Reading a nanobody interface with an S4 domain protein

We start with a nanobody (VHH) of 123 residues that the model cannot place with confidence on its target, an RNA-binding S4 domain-containing protein from Paraburkholderia. Every structure here is computed, and every outcome reflects how a prediction rates the interface, with nothing measured.

The target sequence is: MPNLDFTLTGDYVELHNLLKITGLADSGGSAKMMVADGAVTVDGRVETRKTCKIRAGQVVLLGDTRIAVHEA

The starting nanobody is: QVQLQESGGGLVQPGGSLRLSCAASGFTVSDSLMNWVRQAPGEGREWVSSILPGDGRTYYADSVKGRFTIARDNVKNTLYLLMDSLKSDDTAVYYCARLDPSRYVGGRASYSWGQGTQVTVSS

This is the structural model for those sequences.
Amino acid sequence: MPNLDFTLTGDYVELHNLLKITGLADSGGSAKMMVADGAVTVDGRVETRKTCKIRAGQVVLLGDTRIAVHEA
Amino acid sequence: QVQLQESGGGLVQPGGSLRLSCAASGFTVSDSLMNWVRQAPGEGREWVSSILPGDGRTYYADSVKGRFTIARDNVKNTLYLLMDSLKSDDTAVYYCARLDPSRYVGGRASYSWGQGTQVTVSS
């Protein structure tokens, strides 16, 4: 299972941007579609809000790929 | 060691069909987030379609939804893009792309890309 580590540059990143920046989704709406479809969990719970703020210490999962989010 | 090789492009008339292939080595296609991306002359890259690892849920850009189908063959370790009802706006170089799970240098993930295959839709 791939594990990615993402380091914040500020206090948070929006979920759809996190997926785009880490490359799990490309620009043009794929991140938004995947979130709306319930394919993404945040800390073990399905998240359908594409602009959900993701902060340090949280874990985002898309399929079997895990993103651990770290403070700057 | 990761290699992606696209094939199956060509010249086709509007309304025609093509099947693109992406032969993969150095990783298992069904364990990876796989994408098709295209680039028309003078334009940036445009996401076309994705298939998730595991359950294989698929996603499509609005511009191709209903006309294109992403698929994979786990025996051949190959990604496909089945293109129907082609239009001149579909003319582009098509790339398959795999998320590189070992990579986030500078806070940014990277993709492994193939060389691309040209699709030209012209009457």

Residues are numbered sequentially along each chain, without an antibody numbering scheme. Each step makes one or two replacements in the template, meaning the best design so far.

What happens with L33W, which puts a large aromatic side chain in the binder's CDR1? The variant scores below the start. Neither design has a dependable pose, so contacts cannot explain the difference, and leucine stays.

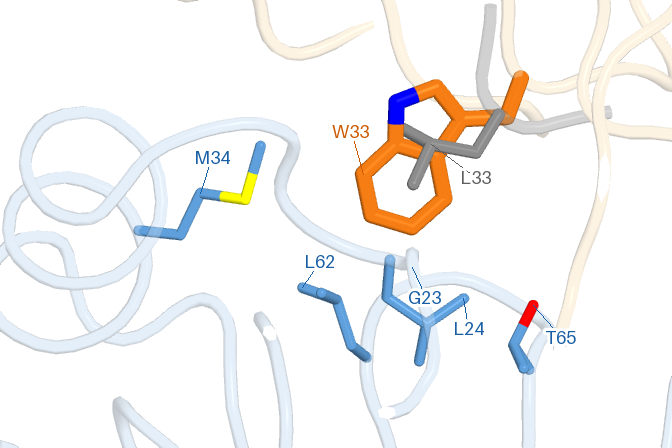
L33W, with the old side chain in gray, the new one in orange, and target G23, L24, M34, L62 and T65 in blue. Throughout, dashed lines are the polar contacts of just the one model drawn; the text goes by what most predictions agree on, which may be fewer bonds.

How about L99I, which moves the branch point of a CDR3 side chain? It is predicted to bind better and becomes the template. The nanobody now takes a defined position, with I99 against target P2, L24 and T65. Leucine and isoleucine are equal in size and similarly hydrophobic, so shape probably matters here, either in fitting this largely nonpolar patch or in steadying the loop.

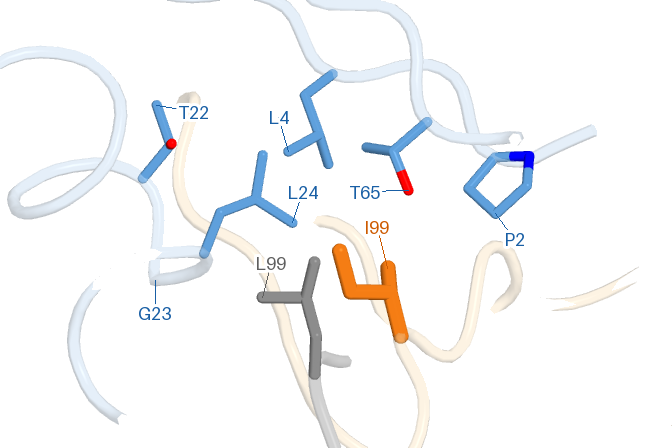
L99I, shown with target P2, L4, T22, G23, L24 and T65.

What if leucine returns alongside a serine further along CDR3, in I99L/A109S? The pair comes out behind. In the template, I99 meets the nonpolar patch and A109 makes a backbone-to-backbone hydrogen bond with target T22, whereas the variant has no reliable placement. Undoing the previous step could be enough to cause this, so we cannot blame the serine.

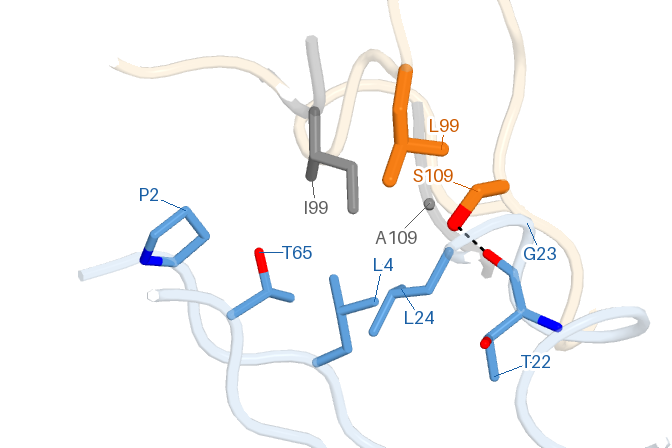
I99L/A109S, shown with target P2, L4, T22, G23, L24 and T65.

How does N35T, at the end of CDR1, fare? The modelled interface deteriorates. Binder N35 has no consistent partner on the target, yet with threonine the pose becomes uncertain. The contacts offer no explanation, though an effect within the nanobody is possible.

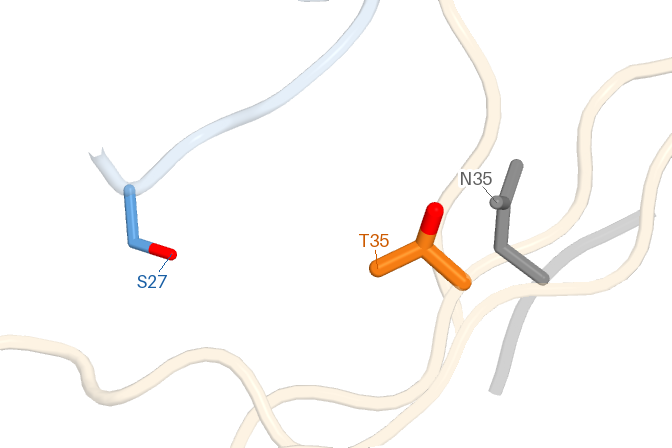
N35T, shown with target S27.

Suppose we give a CDR3 glycine a hydrophobic side chain, with G107L? By the model, this design is less likely to bind. G107 only grazes target D5 and T22, and the leucine variant finds no settled position. The loop may need glycine's flexibility, or may lack room for a side chain.

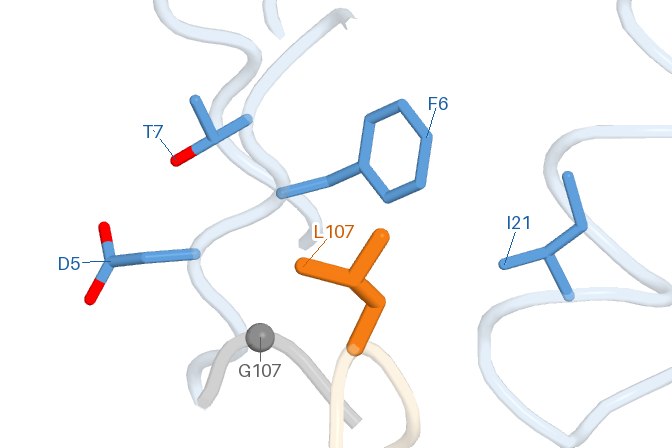
G107L laid onto the template's pose, with target D5, F6, T7 and I21.

What does removing a hydroxyl from CDR3 do, in Y111F? It scores below the template. Y111 lies against target G23 and hydrogen bonds to its backbone, while with phenylalanine the placement is doubtful. Since the ring is retained, the polar group seems to be useful here.

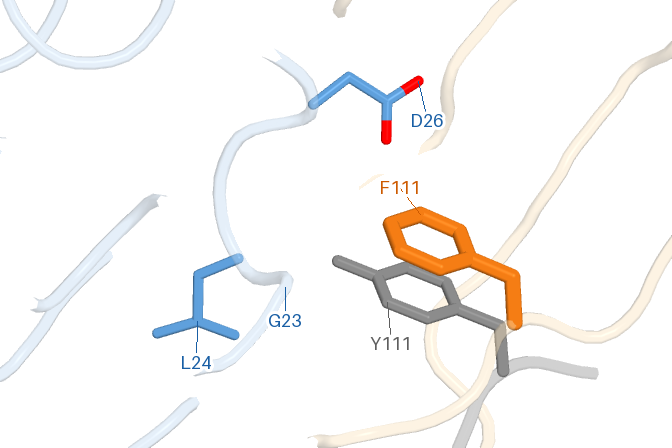
Y111F, shown with target G23, L24 and D26.

Turning to CDR2, what do we expect of S50H? It is predicted to bind far worse. The small S50 makes glancing contact with target S30 and M34, and histidine leaves the model unsure of the complex. A plausible reading is that the ring needs more space than the two surfaces leave.

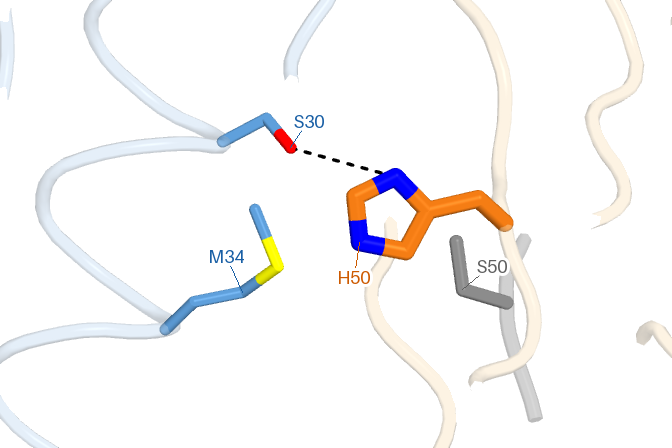
S50H, shown with target S30 and M34.

And S32N/L52S, with one replacement in CDR1 and one in CDR2? This variant falls far behind in the prediction. Binder S32 just brushes target D64, while L52 rests on target M34, and after the change no pose is trustworthy. Losing hydrophobic cover for the methionine is a likely cost, but the two replacements are not tested apart.

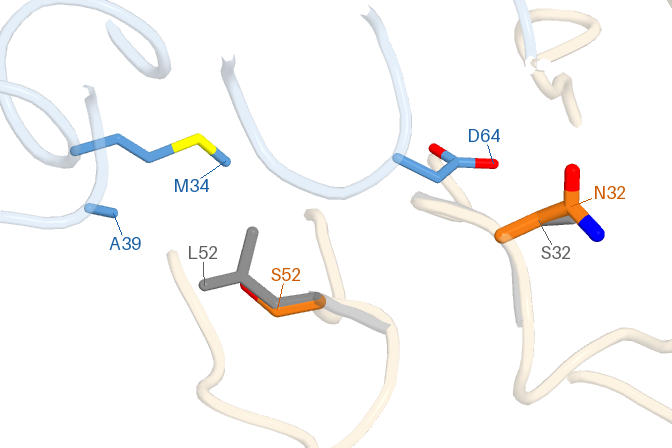
S32N/L52S laid onto the template's pose, with target M34, A39 and D64.

What comes of exchanging one positive residue for another in CDR3, with R108K? It scores about level with the template, which keeps its arginine. R108 lightly touches target I21 and T22, and lysine settles against T22. Either long, basic side chain appears acceptable in this setting.

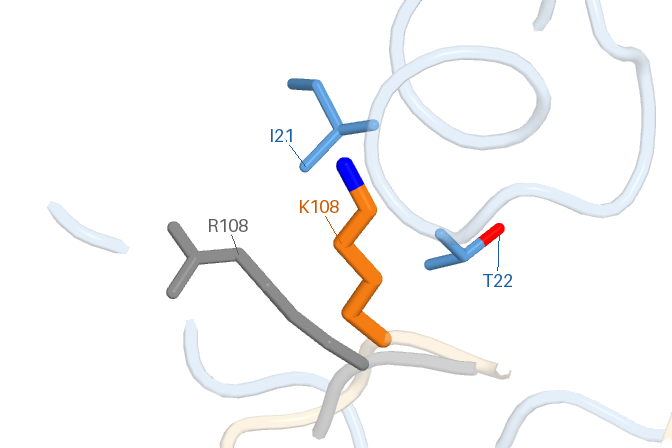
R108K, shown with target I21 and T22.

Back in CDR1, how does the polar replacement L33Q do? The modelled interface deteriorates sharply. In the template, L33 nestles against target M34 and L62, and its backbone hydrogen bonds to D64. The glutamine variant cannot be placed reliably, probably because an amide is a poor partner for those two nonpolar side chains.

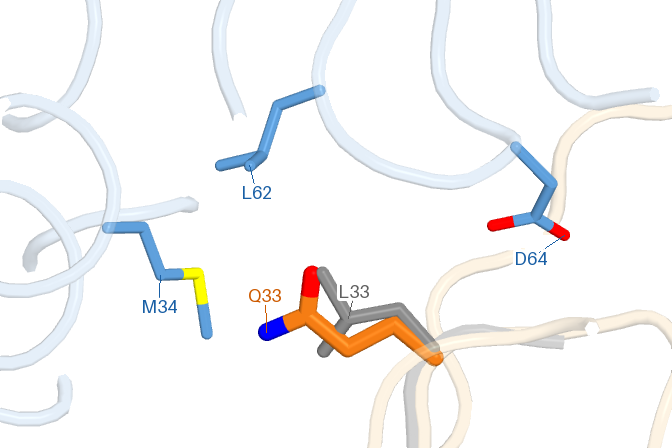
L33Q laid onto the template's pose, with target M34, L62 and D64.

What about Y104S, which trades a CDR3 ring for a small polar group? It is predicted to bind far better and becomes the template. Y104 lies on target L4 and D5 and hydrogen bonds to the D5 backbone, whereas serine keeps only the contact with L4.

The rest of the interface shifts too. Binder L33 and P101 gain target L24, and binder L52 takes over from L33 on target L62. Binder P53 leaves target G63, and Y111 loses its bond to the G23 backbone. Perhaps the bulky tyrosine holds the loops away from a better seat around L24, which would make its own contacts a poor guide to its worth.

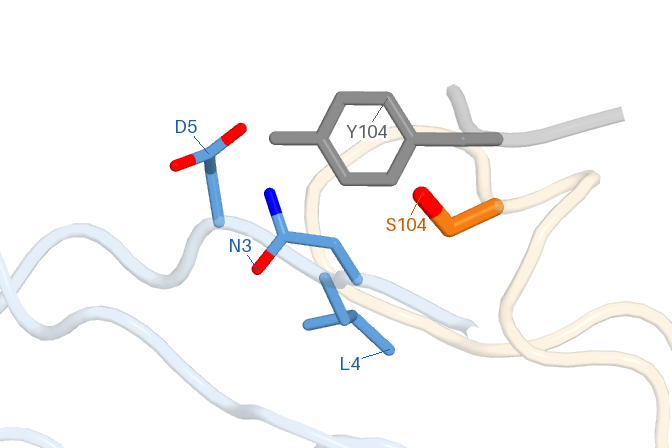
Y104S, shown with target N3, L4 and D5.

With I99 and S104 in place, what does S50R do in CDR2? It scores far below the template. S50 is only just in reach of target M34, and with arginine there is no convincing pose. Histidine and arginine both fare badly here, which suggests a limit on size.

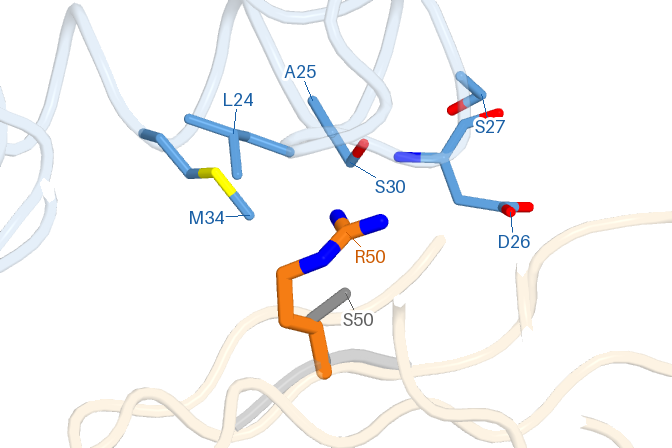
S50R laid onto the template's pose, with target L24, A25, D26, S27, S30 and M34.

What if arginine goes further along CDR2, as Y59R? By the model, this variant is much less likely to bind. Y59 spreads over target M33, M34 and D37 and hydrogen bonds to D37. Arginine could in principle pair with that aspartate, but the placement becomes uncertain, so charge appears to be no substitute for the tyrosine's fit.

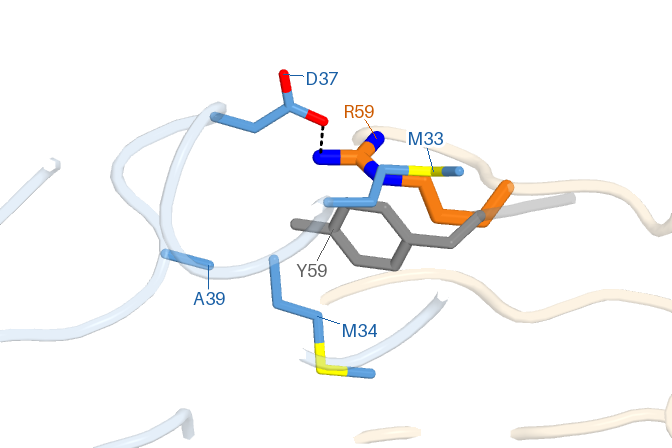
Y59R, shown with target M33, M34, D37 and A39.

How does R57I, which takes a charge out of the same loop, turn out? It comes out far behind. R57 forms a salt bridge with target D37, hydrogen bonds to its backbone and leans on A39. An isoleucine side chain can make neither polar interaction, which probably explains why the variant has no clear pose.

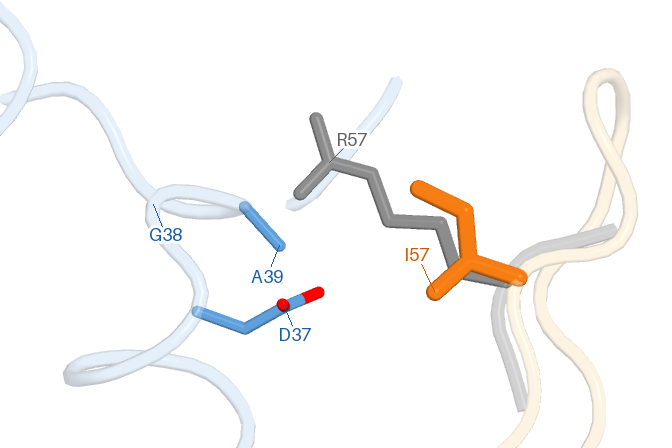
R57I laid onto the template's pose, with target D37, G38 and A39.

What follows from I99N/P101G, making CDR3 more polar and more flexible? The pair is predicted to bind worse. In the template, I99 contacts target L24, and P101 covers P2, L24 and T65. Afterwards, N99 meets P2 and hydrogen bonds to T65, while G101 merely skims P2 and N3.

Elsewhere, binder L33 moves from target L24 back to L62 and regains its backbone bond to D64, and P53 returns to G63. Binder L52 and S104 lose L62 and L4, respectively. The new bonds seem not to repay the uncovering of L24, though we cannot divide the loss between the replacements.

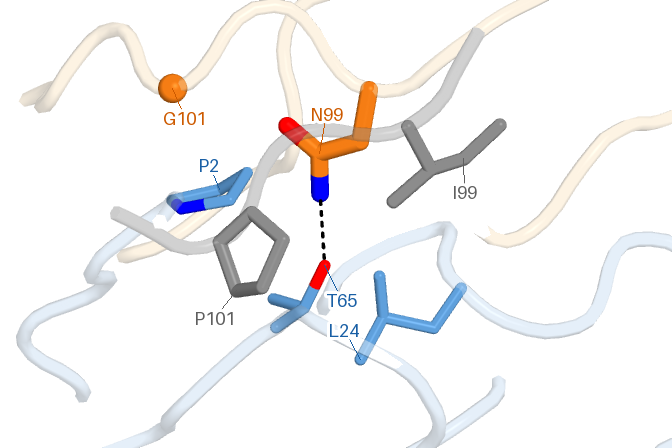
I99N/P101G, with the old binder laid onto the new pose beside target P2, L24 and T65.

What does Y59F bring, keeping the CDR2 ring without its hydroxyl? It scores far below the template. Tyrosine both covers target M33 and M34 and hydrogen bonds to D37, while the phenylalanine variant has no dependable placement. Together with Y59R, this suggests that the position needs a hydrogen bond donor held just where the tyrosine ring puts it.

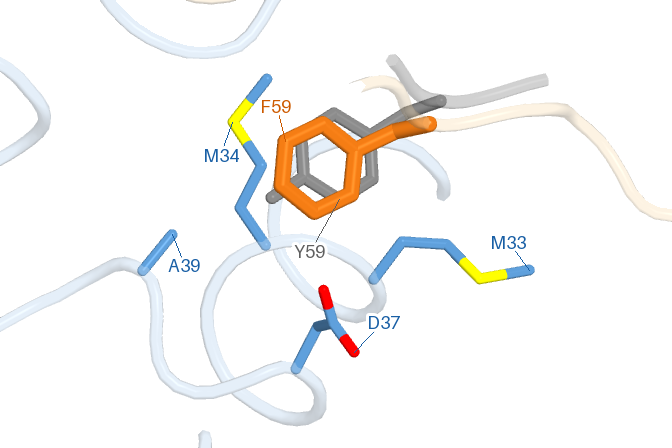
Y59F, shown with target M33, M34, D37 and A39.

And I99L alone, now that the template carries S104? The modelled interface deteriorates, although the pose remains defined. Leucine keeps target L24 and adds T65, while binder A109 gains contact with G23 and Y111 bonds to the G23 backbone again. However, binder L33 loses L24, and P101 loses both L24 and T65. Isoleucine may be preferred because its shape lets its neighbors reach the patch.

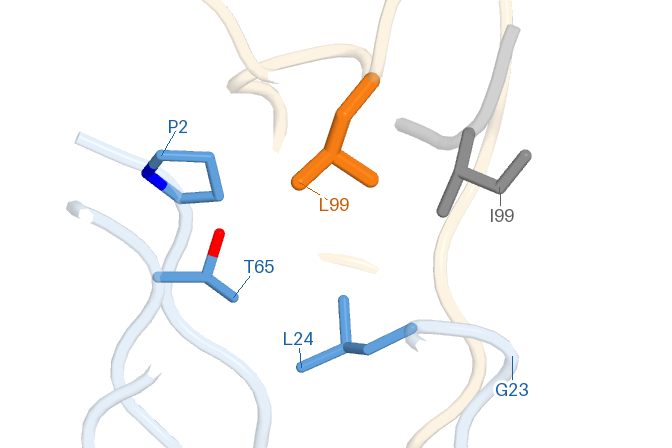
I99L, shown with target P2, G23, L24 and T65.

How does L33F/Y111H fare, changing CDR1 and CDR3 together? It comes out ahead in the prediction and becomes the template. Where L33 meets only target L24, F33 spans L24, L62 and T65. Binder Y111 hydrogen bonds to target D26, whereas H111 only grazes G23. Binder I99 also gains target G23, while L52 loses L62 and S104 loses L4.

Phenylalanine may fill the nonpolar patch more fully than leucine, without the bulk of tryptophan or the polarity of glutamine. Histidine, unlike the phenylalanine tried at 111, keeps a polar group there. Neither replacement is tested alone, so the credit belongs to the pair.

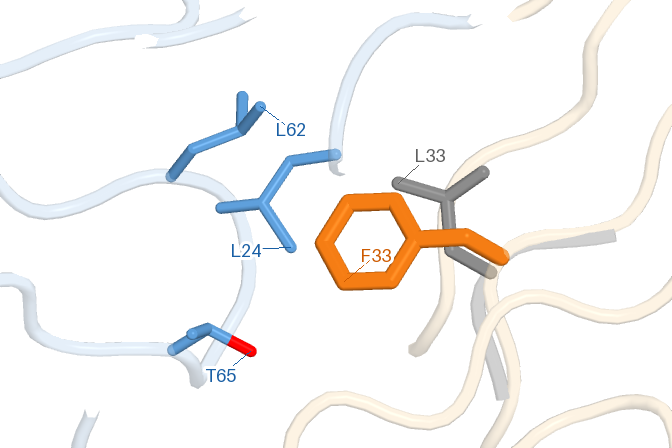
L33F, shown with target L24, L62 and T65.

This last template is the best design overall. It carries L33F/L99I/Y104S/Y111H, has a confidently modelled interface, and is predicted to bind far better than the start.

Its sequence is: QVQLQESGGGLVQPGGSLRLSCAASGFTVSDSFMNWVRQAPGEGREWVSSILPGDGRTYYADSVKGRFTIARDNVKNTLYLLMDSLKSDDTAVYYCARIDPSRSVGGRASHSWGQGTQVTVSS

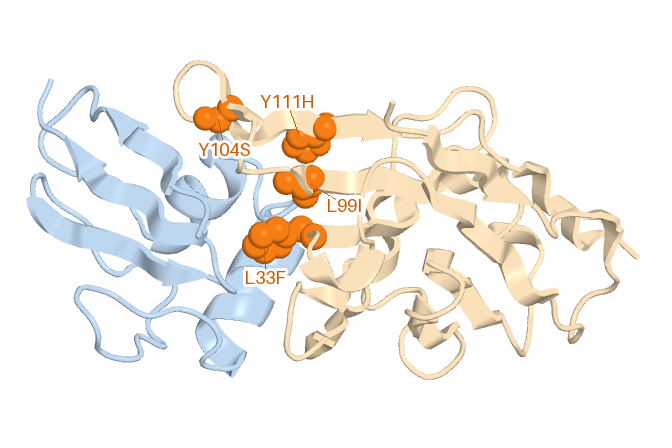
The whole final complex, with the target in pale blue, the binder in pale orange, and the side chains that differ from the start as orange spheres.

So what does this target want from a binder? The predictions favor closely fitted nonpolar cover around target L24, supplied by binder F33, I99 and P101 and extending to target P2, L4, L62 and T65. Shape counts, with isoleucine ahead of leucine at 99, and tryptophan and glutamine both disfavored at 33.

On the target helix bearing M33, M34 and D37, they favor arginine at binder position 57 for its salt bridge and tyrosine at 59 with its hydroxyl intact. Binder L52 and the framework residue W47, which is never varied, add hydrophobic contact with the methionines. In CDR3, R108 and A109 hydrogen bond to the backbone of target I21 and T22, though lysine does about as well at 108 when tried, and position 111 seems to suit a ring with a polar group.

The predictions also favor keeping binder N35 and leaving some positions small, with serine at 50 and 104 and glycine at 107. They argue against adding bulk at those three sites, exposing the patch around target L24, or giving up either polar partner of target D37.